Substitutions in an antibody Fv against a bacterial FDX-ACB domain

The starting design was an antibody Fv modelled against the strands of the FDX-ACB domain of the Bacillus cereus phenylalanine–tRNA ligase beta subunit.

Target: PRFPSMTRDMAVVVTKETKAGEMKQVIAEAGGELLKDVTLFDLYEGEKMEEGKKSLAFSMTYFDAERTLTDEEVTEAHNRVLTTVEEKFGAELR

Starting design: VH: QVQLQQSGPRLVRPSQTLSLTCAISGDSVSAKYQGWSWIRQSPSRGLEWLGRTRLYFEGLNDYAVSVKSRITVNPDTSRNQFTLQLNSVTPEDTALYYCARLDLHQGAFDIWGQGTLVTVSS VL: QSALTQPASVSGSPGQSITISCTGTSSNIGAFGPVSWYQQHPDKAPKVLLYEVDKRASGVSSRFSGSKSGNTASLTISGLQAEDQADYHCSSLGDGSQWVFGGGTKLTVL

Predicted complex (target, then binder):
């Protein structure tokens, strides 16, 4: 991109039945126009998780083709993402 | 550039523990977004991921179901390396063992060690 | 057996294009798991060619391209050259944090 981007990570604990693809789609929608990329970069489903749970880690990249974003507007978009995943998936933020 | 250098014995007797070391240069075993993995290769089964360690996120290891009762992968920040221990080996564990860096943004093993052929026999 | 199915061998003539398939399941390739491809010459470690299905690793020729449809990923090599003769492996991430590989494909350039 022509202008600097900002990256934020989100790690959540969800039920094992939660489909990462559905979550990725909801994240993309919640982040709006500023959110340009959503990548699931890690997960853990091993014995040290609470029974029936897994941990997912996403990286979100925010930028605009026409300008440099402020930290405040990126934080607002990212907070919408966090709130949305908590509400729709019962996700516990880590 | 990033390089992985392997060391360890090439002959192990059945029922013993196979131990290998992978030294890292040009990167840190504690680097974020990087996992440190062991993969083996045999003529009959091809490439087989065994497990990985990481020092970020949950900080927890992941192991292949087929070996998880026998495997340990440990990071060593002081020596900037990681190790493989595979207990109770049998001749079926004979293989060419690689260490590899798993770059999680790519979802790929982007740097590989030179390989160590380990024979398990009496 | 291997979690991902590849043909055992493929052949082509210099200048031609060939495609190597890698078929998994809805739990790995068919899901949102990554797909990567590796080239391995005799007595050498594998070298990453593609990641995230179709992105080329640094220094990899544009003759190598990738795609995915449903549970099947494909590696296409255009303009075959003698040095392309090697083994090719695919990989993906499946359920339970299980990284998996295909059985490998031996490419012969005739």
């Amino acid at each position: 991109p022509r202008f600097p981007s900002m990256t934020r990570d989100m790690a959540v604990v969800v039920t094992k039945e939660t489909k990462a693809g559905e979550m990725k789609q909801v994240i993309a929608e919640a982040g709006g126009e500023l959110l340009k990329d959503v990548t699931l970069f890690d997960l853990y489903e091993g014995e040290k998780m609470e029974e029936g749970k897994k941990s997912l880690a996403f990286s979100m990249t925010y930028f605009d083709a026409e300008r440099t974003l402020t930290d405040e507007e990126v934080t607002e978009a990212h907070n919408r993402v966090l709130t949305t995943v908590e509400e729709k998936f019962g996700a516990e933020l880590r | 550039q990033v390089q992985l250098q392997q060391s360890g014995p090439r002959l192990v007797r059945p029922s013993q523990t196979l131990s290998l070391t992978c030294a890292i240069s040009g990167d840190s075993v504690s680097a974020k977004y990087q996992g440190w993995s062991w993969i083996r290769q045999s003529p009959s089964r091809g490439l087989e991921w065994l497990g990985r360690t990481r020092l970020y996120f949950e900080g927890l290891n992941d192991y292949a179901v087929s070996v998880k009762s026998r495997i340990t992968v440990n990071p060593d920040t002081s020596r900037n390396q990681f190790t493989l221990q595979l207990n109770s080996v049998t001749p079926e564990d004979t293989a060419l063992y690689y260490c590899a860096r798993l770059d999680l943004h790519q979802g790929a093993f982007d740097i590989w060690g030179q390989g160590t052929l380990v024979t398990v026999s009496s | 057996q291997s979690a991902l199915t590849q043909p055992a061998s493929v052949s082509g003539s210099p200048g031609q294009s060939i495609t190597i398939s890698c078929t998994g399941t809805s739990s790995n390739i068919g899901a949102f798991g990554p797909v990567s491809w590796y080239q391995q010459h005799p007595d050498k470690a594998p070298k990453v060619l593609l990641y995230e299905v179709d992105k080329r690793a640094s220094g990899v020729s544009s003759r190598f391209s990738g795609s995915k449809s449903g549970n099947t990923a494909s590696l296409t090599i255009s303009g075959l050259q003698a040095e392309d003769q090697a083994d090719y492996h695919c990989s993906s991430l499946g359920d339970g944090s299980q990284w998996v590989f295909g059985g490998g494909t031996k490419l012969t350039v005739l």

All structures and effects on binding were computed, not measured. Numbering is sequential along each chain.

Heavy Arg52, Arg54 and Tyr56 converged on target Asp42, while heavy Lys32 and Tyr33 engaged target Asp9. Heavy Tyr33, Leu104 and His105 lay against target Phe41. The light chain reached target Gly21, Leu43 and Glu45. Each design was made from, and compared with, the best so far, termed the incumbent.

Design 1. The variant with heavy Arg54 to Lys, in CDR-H2, was predicted to bind far less strongly than the incumbent. The arginine had formed a salt bridge with target Asp42, and the variant could not be placed reliably. Since the charge was preserved, arginine's reach or its flat guanidinium group probably mattered.

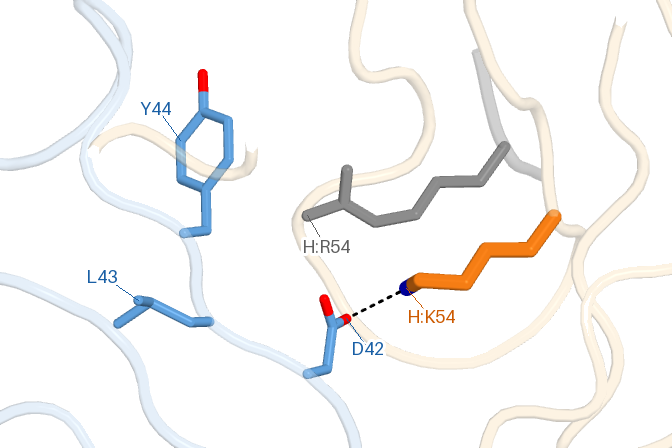
Heavy Arg54 to Lys, with the old side chain in gray, the new in orange, and target Asp42, Leu43 and Tyr44 in blue. Each close-up shows one of several predicted models, with close polar atoms joined by dashes; a bond that most other predictions lack is treated as absent in the text.

Design 2. With heavy Arg52 to His in CDR-H2, the binder was expected to fall far short of the incumbent. This arginine had also paired with target Asp42. No dependable arrangement emerged, but histidine, shorter and mostly neutral, seemed unlikely to sustain that salt bridge.

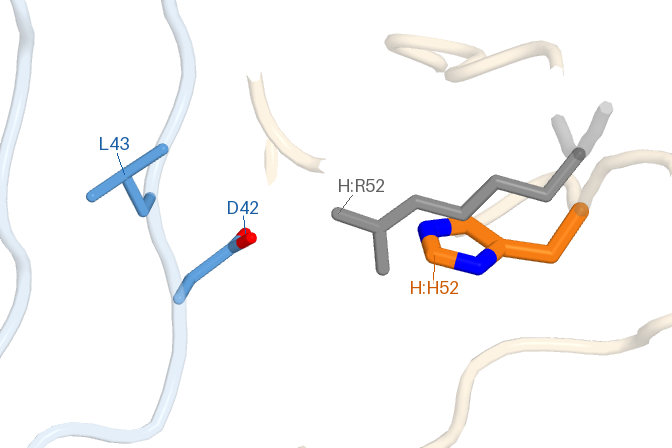
Heavy Arg52 to His, beside target Asp42 and Leu43.

Design 3. Heavy Leu104 to Gly, in CDR-H3, appeared neutral for predicted binding and was not retained. Leucine had rested against target Phe41 and Asp42, whereas glycine only grazed target Phe41 and Ser59. New packing of heavy Tyr33 against target Asp9, and heavy Phe57 against target Tyr44, may have compensated.

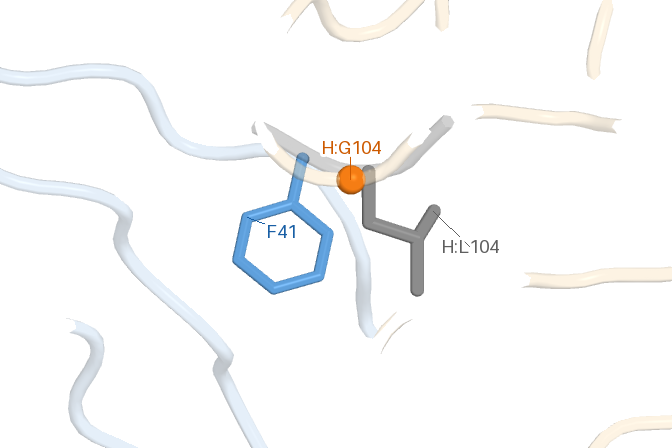
Heavy Leu104 to Gly near target Phe41, with the old binder superposed on the new pose.

Design 4. Given heavy Leu104 to Gly and His105 to Leu in CDR-H3, plus light Phe32 to Tyr in CDR-L1, predicted binding rose sharply. Light Phe32 had touched target Gly21 in a helix; tyrosine instead nestled against target Ala20, Leu40 and Leu43 and hydrogen-bonded to target Lys54. Heavy Leu105 kept the contact with target Phe41, while heavy Gly104 made only glancing contacts. The gain could not be assigned to one substitution, and all three were carried forward.

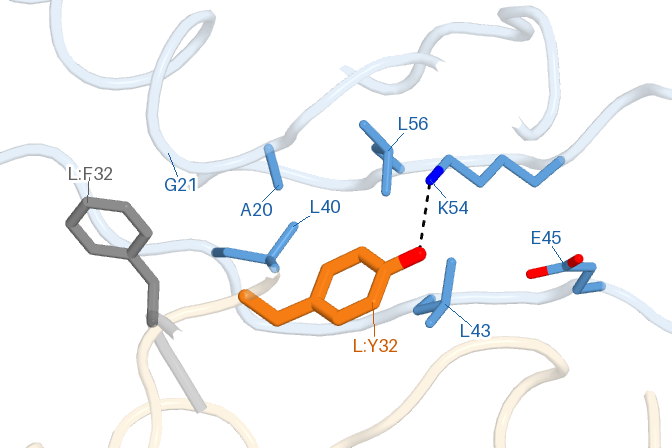
Light Phe32 to Tyr, with target residues including Ala20, Gly21, Leu40, Leu43 and Lys54.

Design 5. Taken together, heavy Tyr56 to Leu, Phe57 to Glu and Leu60 to Tyr, all in CDR-H2, were predicted to loosen binding greatly. Heavy positions 56 and 57 both let go of target Asp42, and position 56 also left target Phe41. Heavy Tyr60 kept leucine's contacts and added a hydrogen bond to target Arg94. Losing two rings and introducing an acid near target Asp42 plausibly outweighed that bond.

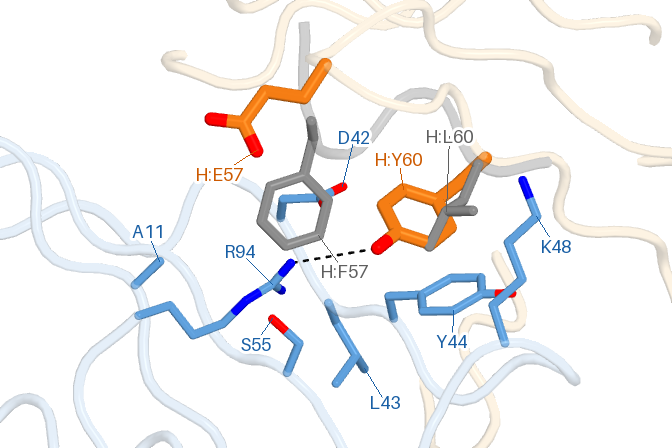
Heavy Leu60 to Tyr and Phe57 to Glu, with target residues including Asp42, Tyr44, Lys48 and Arg94.

Design 6. The variant with light Gly96 to His, in CDR-L3, was computed to bind less strongly than the incumbent. The backbone hydrogen bond to target Glu45 survived, and the side chain added no contact. Light Tyr32 lost touch with target Leu40, but the contacts offered no clear cause.

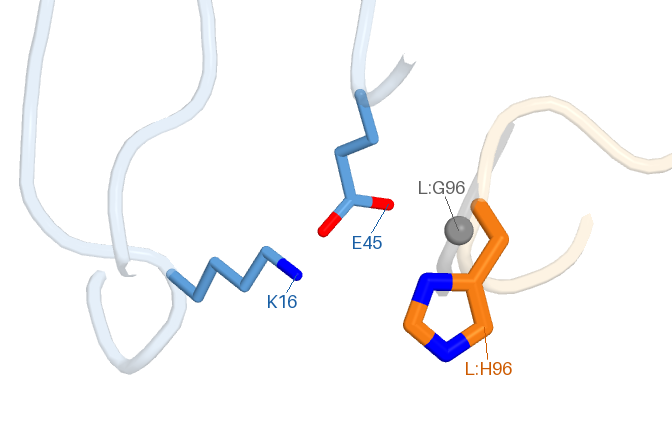
Light Gly96 to His, with target Lys16 and Glu45.

Design 7. With heavy Glu58 to Leu in CDR-H2 and heavy Gly104 to Glu, the binder was expected to underperform the incumbent by a wide margin. Neither original residue had made firm contact, and the variant's placement was uncertain. A carboxylate near target Phe41 and Asp42 could have been unfavorable, although its effect was not isolated.

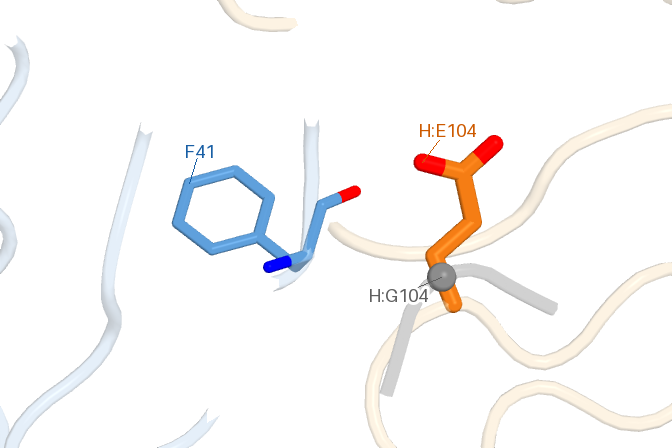
Heavy Gly104 to Glu, beside target Phe41.

Design 8. Heavy Leu60 to Phe, heavy Gly104 to Pro and light Tyr32 to Lys appeared to hurt predicted binding severely. The complex could not be modelled reliably. Lysine may have forfeited the tyrosine's hydrophobic contacts, proline may have distorted CDR-H3, or phenylalanine may have crowded target Tyr44 and Lys48.

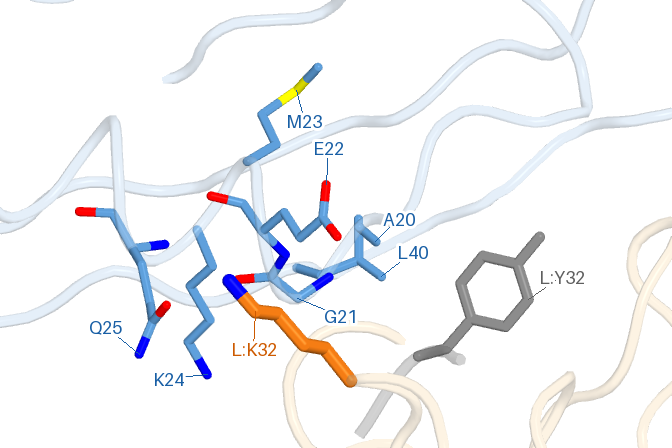
Light Tyr32 to Lys, superposed on the earlier pose, with target residues including Ala20, Lys24 and Leu40.

Design 9. Given heavy Gly59 to Trp in CDR-H2, predicted binding rose, and this design became the incumbent. Glycine had made no lasting contact, whereas the new residue formed a backbone hydrogen bond with target Lys48, which also gained a salt bridge to heavy Glu58. Heavy Tyr56 shifted from target Asp42 to target Ala11 and Ala57. The benefit probably came from a rearranged loop, since the indole itself made no evident contact.

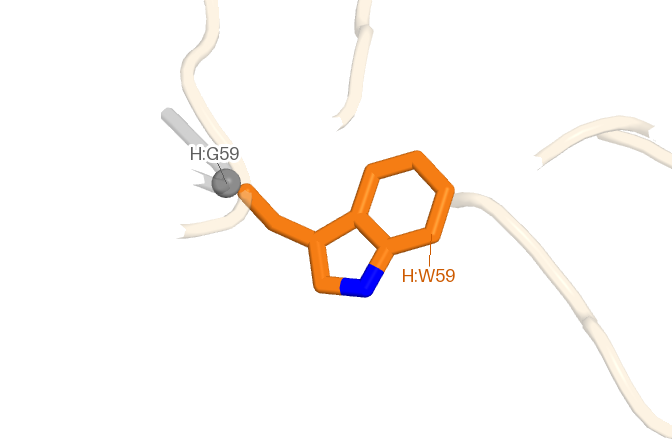
Heavy Gly59 to Trp, with no target residue near enough to be drawn.

Design 10. Taken alone, heavy Gly104 to Leu was predicted to make binding less tight. Leucine restored packing against target Phe41, but light Tyr32 lost its hydrogen bond to target Lys54, and light Leu93 left target Leu43. Because the two residues were comparable in design 3, the cost of leucine apparently depended on the surrounding substitutions.

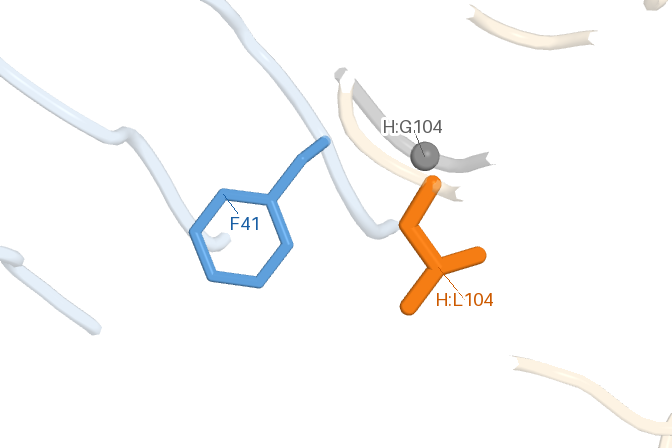
Heavy Gly104 to Leu, beside target Phe41.

Design 11. The variant with heavy Tyr56 to Phe and light Gly33 to Asp, in CDR-L1, was predicted to bind more strongly than the incumbent. Phenylalanine kept the ring's contacts with target Ala11, Phe41 and Ala57 and added target Asp42. Where glycine had been unengaged, aspartate formed a salt bridge with target Lys24 in the helix, although light Tyr32 lost its bond to target Lys54. Either the less polar ring or the charge pair could explain the gain, and both were carried forward.

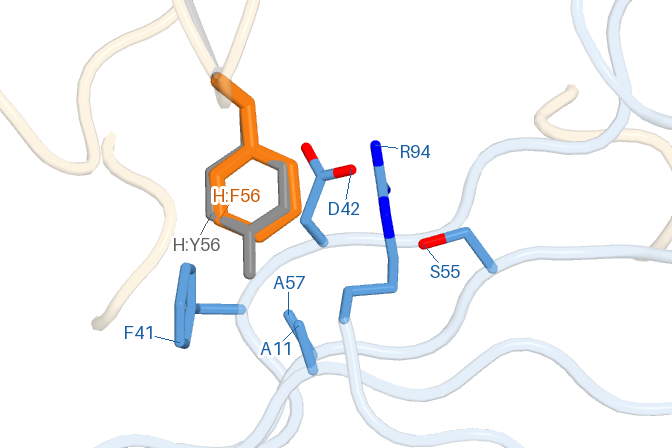
Heavy Tyr56 to Phe, with target residues including Ala11, Phe41, Asp42 and Ala57.

Design 12. With heavy Phe57 to Val and Glu58 to Gln, the binder was expected to track the incumbent closely. Valine gave up contacts with target Ala11 and Arg94, and glutamine reduced the salt bridge with target Lys48 to a faint touch. These interactions apparently contributed little on balance, and the incumbent stood.

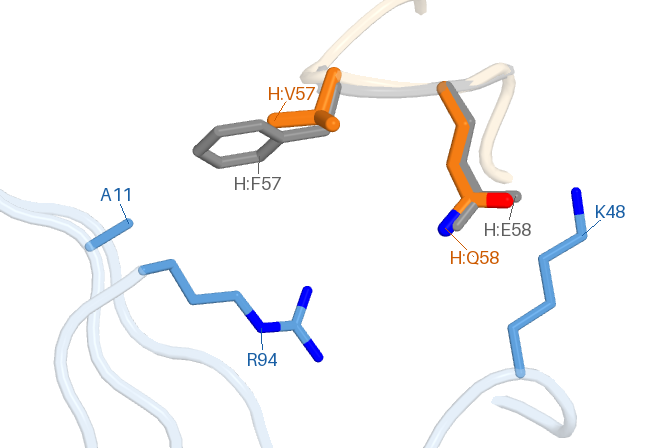
Heavy Phe57 to Val and Glu58 to Gln, with target Ala11, Lys48 and Arg94.

Design 13. Heavy Phe57 to Ile, heavy Gly104 to Leu and light Gly96 to Asn appeared to weaken predicted binding. Isoleucine kept target Arg94 but lost target Ala11, leucine again met target Phe41, and asparagine preserved the backbone bond to target Glu45. Design 10 suggested that the leucine accounted for at least part of the loss.

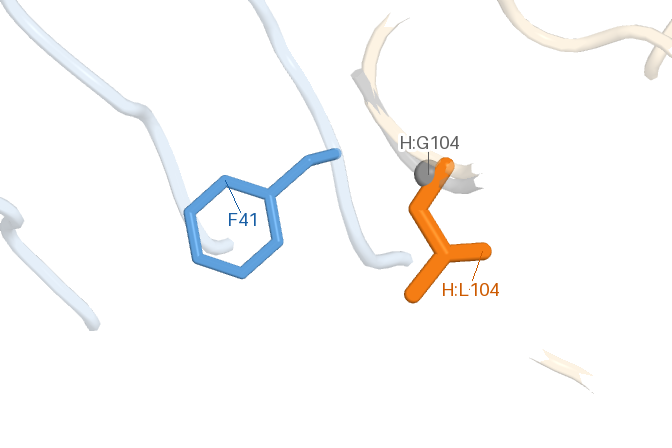
Heavy Gly104 to Leu, shown with target Phe41.

Design 14. Given heavy Leu60 to Phe, Gly104 to Glu and Leu105 to Tyr, predicted binding dropped steeply. Heavy Leu60 had lain against target Tyr44, and the two CDR-H3 residues had skimmed target Phe41. All three replacements were larger, so crowding was plausible, but no trustworthy pose was available to show it.

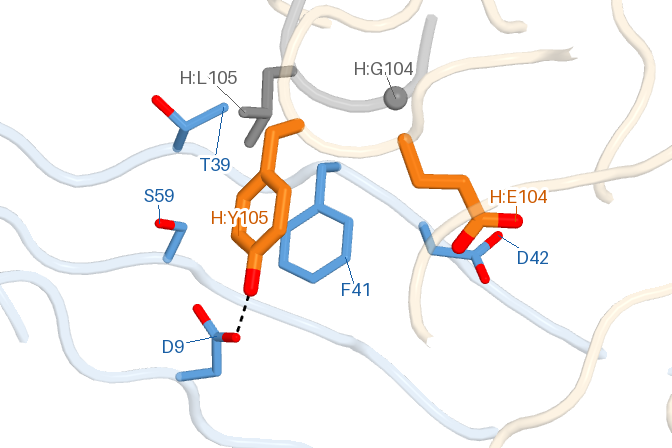
Heavy Leu105 to Tyr and Gly104 to Glu, with target Asp9, Thr39, Phe41, Asp42 and Ser59.

Design 15. Taken together, heavy Tyr33 to Asn, in CDR-H1, and heavy Leu60 to Lys were predicted to make binding far less tight. Tyrosine had both hydrogen-bonded to target Asp9 and leaned on target Phe41, a double role that the shorter asparagine probably could not fill. Lysine may also have suited target Tyr44 less than leucine did. The variant's position was too uncertain to check either idea.

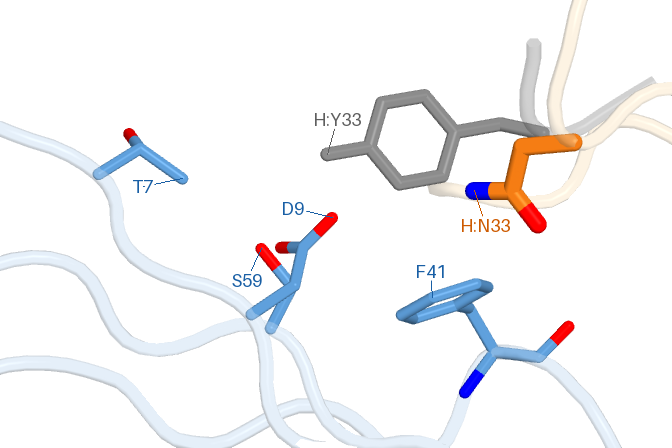
Heavy Tyr33 to Asn, superposed on the earlier pose, with target Thr7, Asp9, Phe41 and Ser59.

Design 16. The variant with heavy Leu105 to His was computed to bind far less strongly than the incumbent. Leucine had only brushed target Thr39, Phe41 and Ser59, whereas histidine contacted target Thr7 and hydrogen-bonded to target Ser59. However, heavy Lys32 and Tyr33 lost their polar bonds to target Asp9, and heavy Phe56 left target Phe41. Histidine's new contacts seemed to come at the expense of more valuable ones.

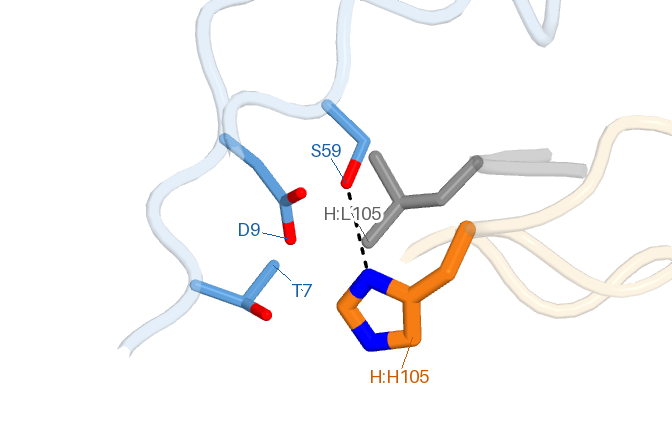
Heavy Leu105 to His near target Thr7, Asp9 and Ser59, with the old binder superposed on the new pose.

Design 11 was the best overall, with predicted binding far stronger than at the start. It carried heavy Phe56, Trp59, Gly104 and Leu105, and light Tyr32 and Asp33.

Final design: VH: QVQLQQSGPRLVRPSQTLSLTCAISGDSVSAKYQGWSWIRQSPSRGLEWLGRTRLFFEWLNDYAVSVKSRITVNPDTSRNQFTLQLNSVTPEDTALYYCARLDGLQGAFDIWGQGTLVTVSS VL: QSALTQPASVSGSPGQSITISCTGTSSNIGAYDPVSWYQQHPDKAPKVLLYEVDKRASGVSSRFSGSKSGNTASLTISGLQAEDQADYHCSSLGDGSQWVFGGGTKLTVL

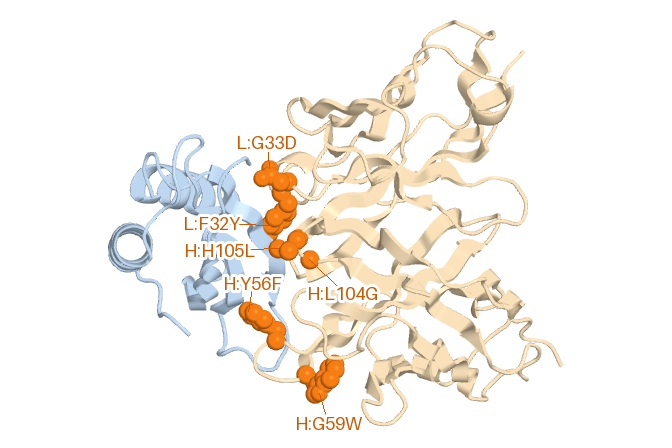
The final complex, with the target in pale blue, the binder in pale orange, and side chains differing from the start as orange spheres.

Overall, the predictions favored arginines at heavy 52 and 54 against target Asp42, with heavy Lys32 and Tyr33 holding target Asp9. Around target Phe41 they favored an aromatic ring at heavy 56, leucine at heavy 105 and, in the later designs, glycine at heavy 104. Tryptophan was preferred to glycine at heavy 59, and leucine was retained at heavy 60 against target Tyr44. Near the target helix, the favored design used light Tyr32 for hydrophobic contact and light Asp33 for target Lys24, although neither was tested alone. Heavy 57 and 58 tolerated valine and glutamine. The predictions disfavored shortening either arginine and placing histidine at heavy 105 or light 96. They also disfavored combinations that put glutamate or proline at heavy 104, or removed the rings at heavy 33, heavy 56 or light 32.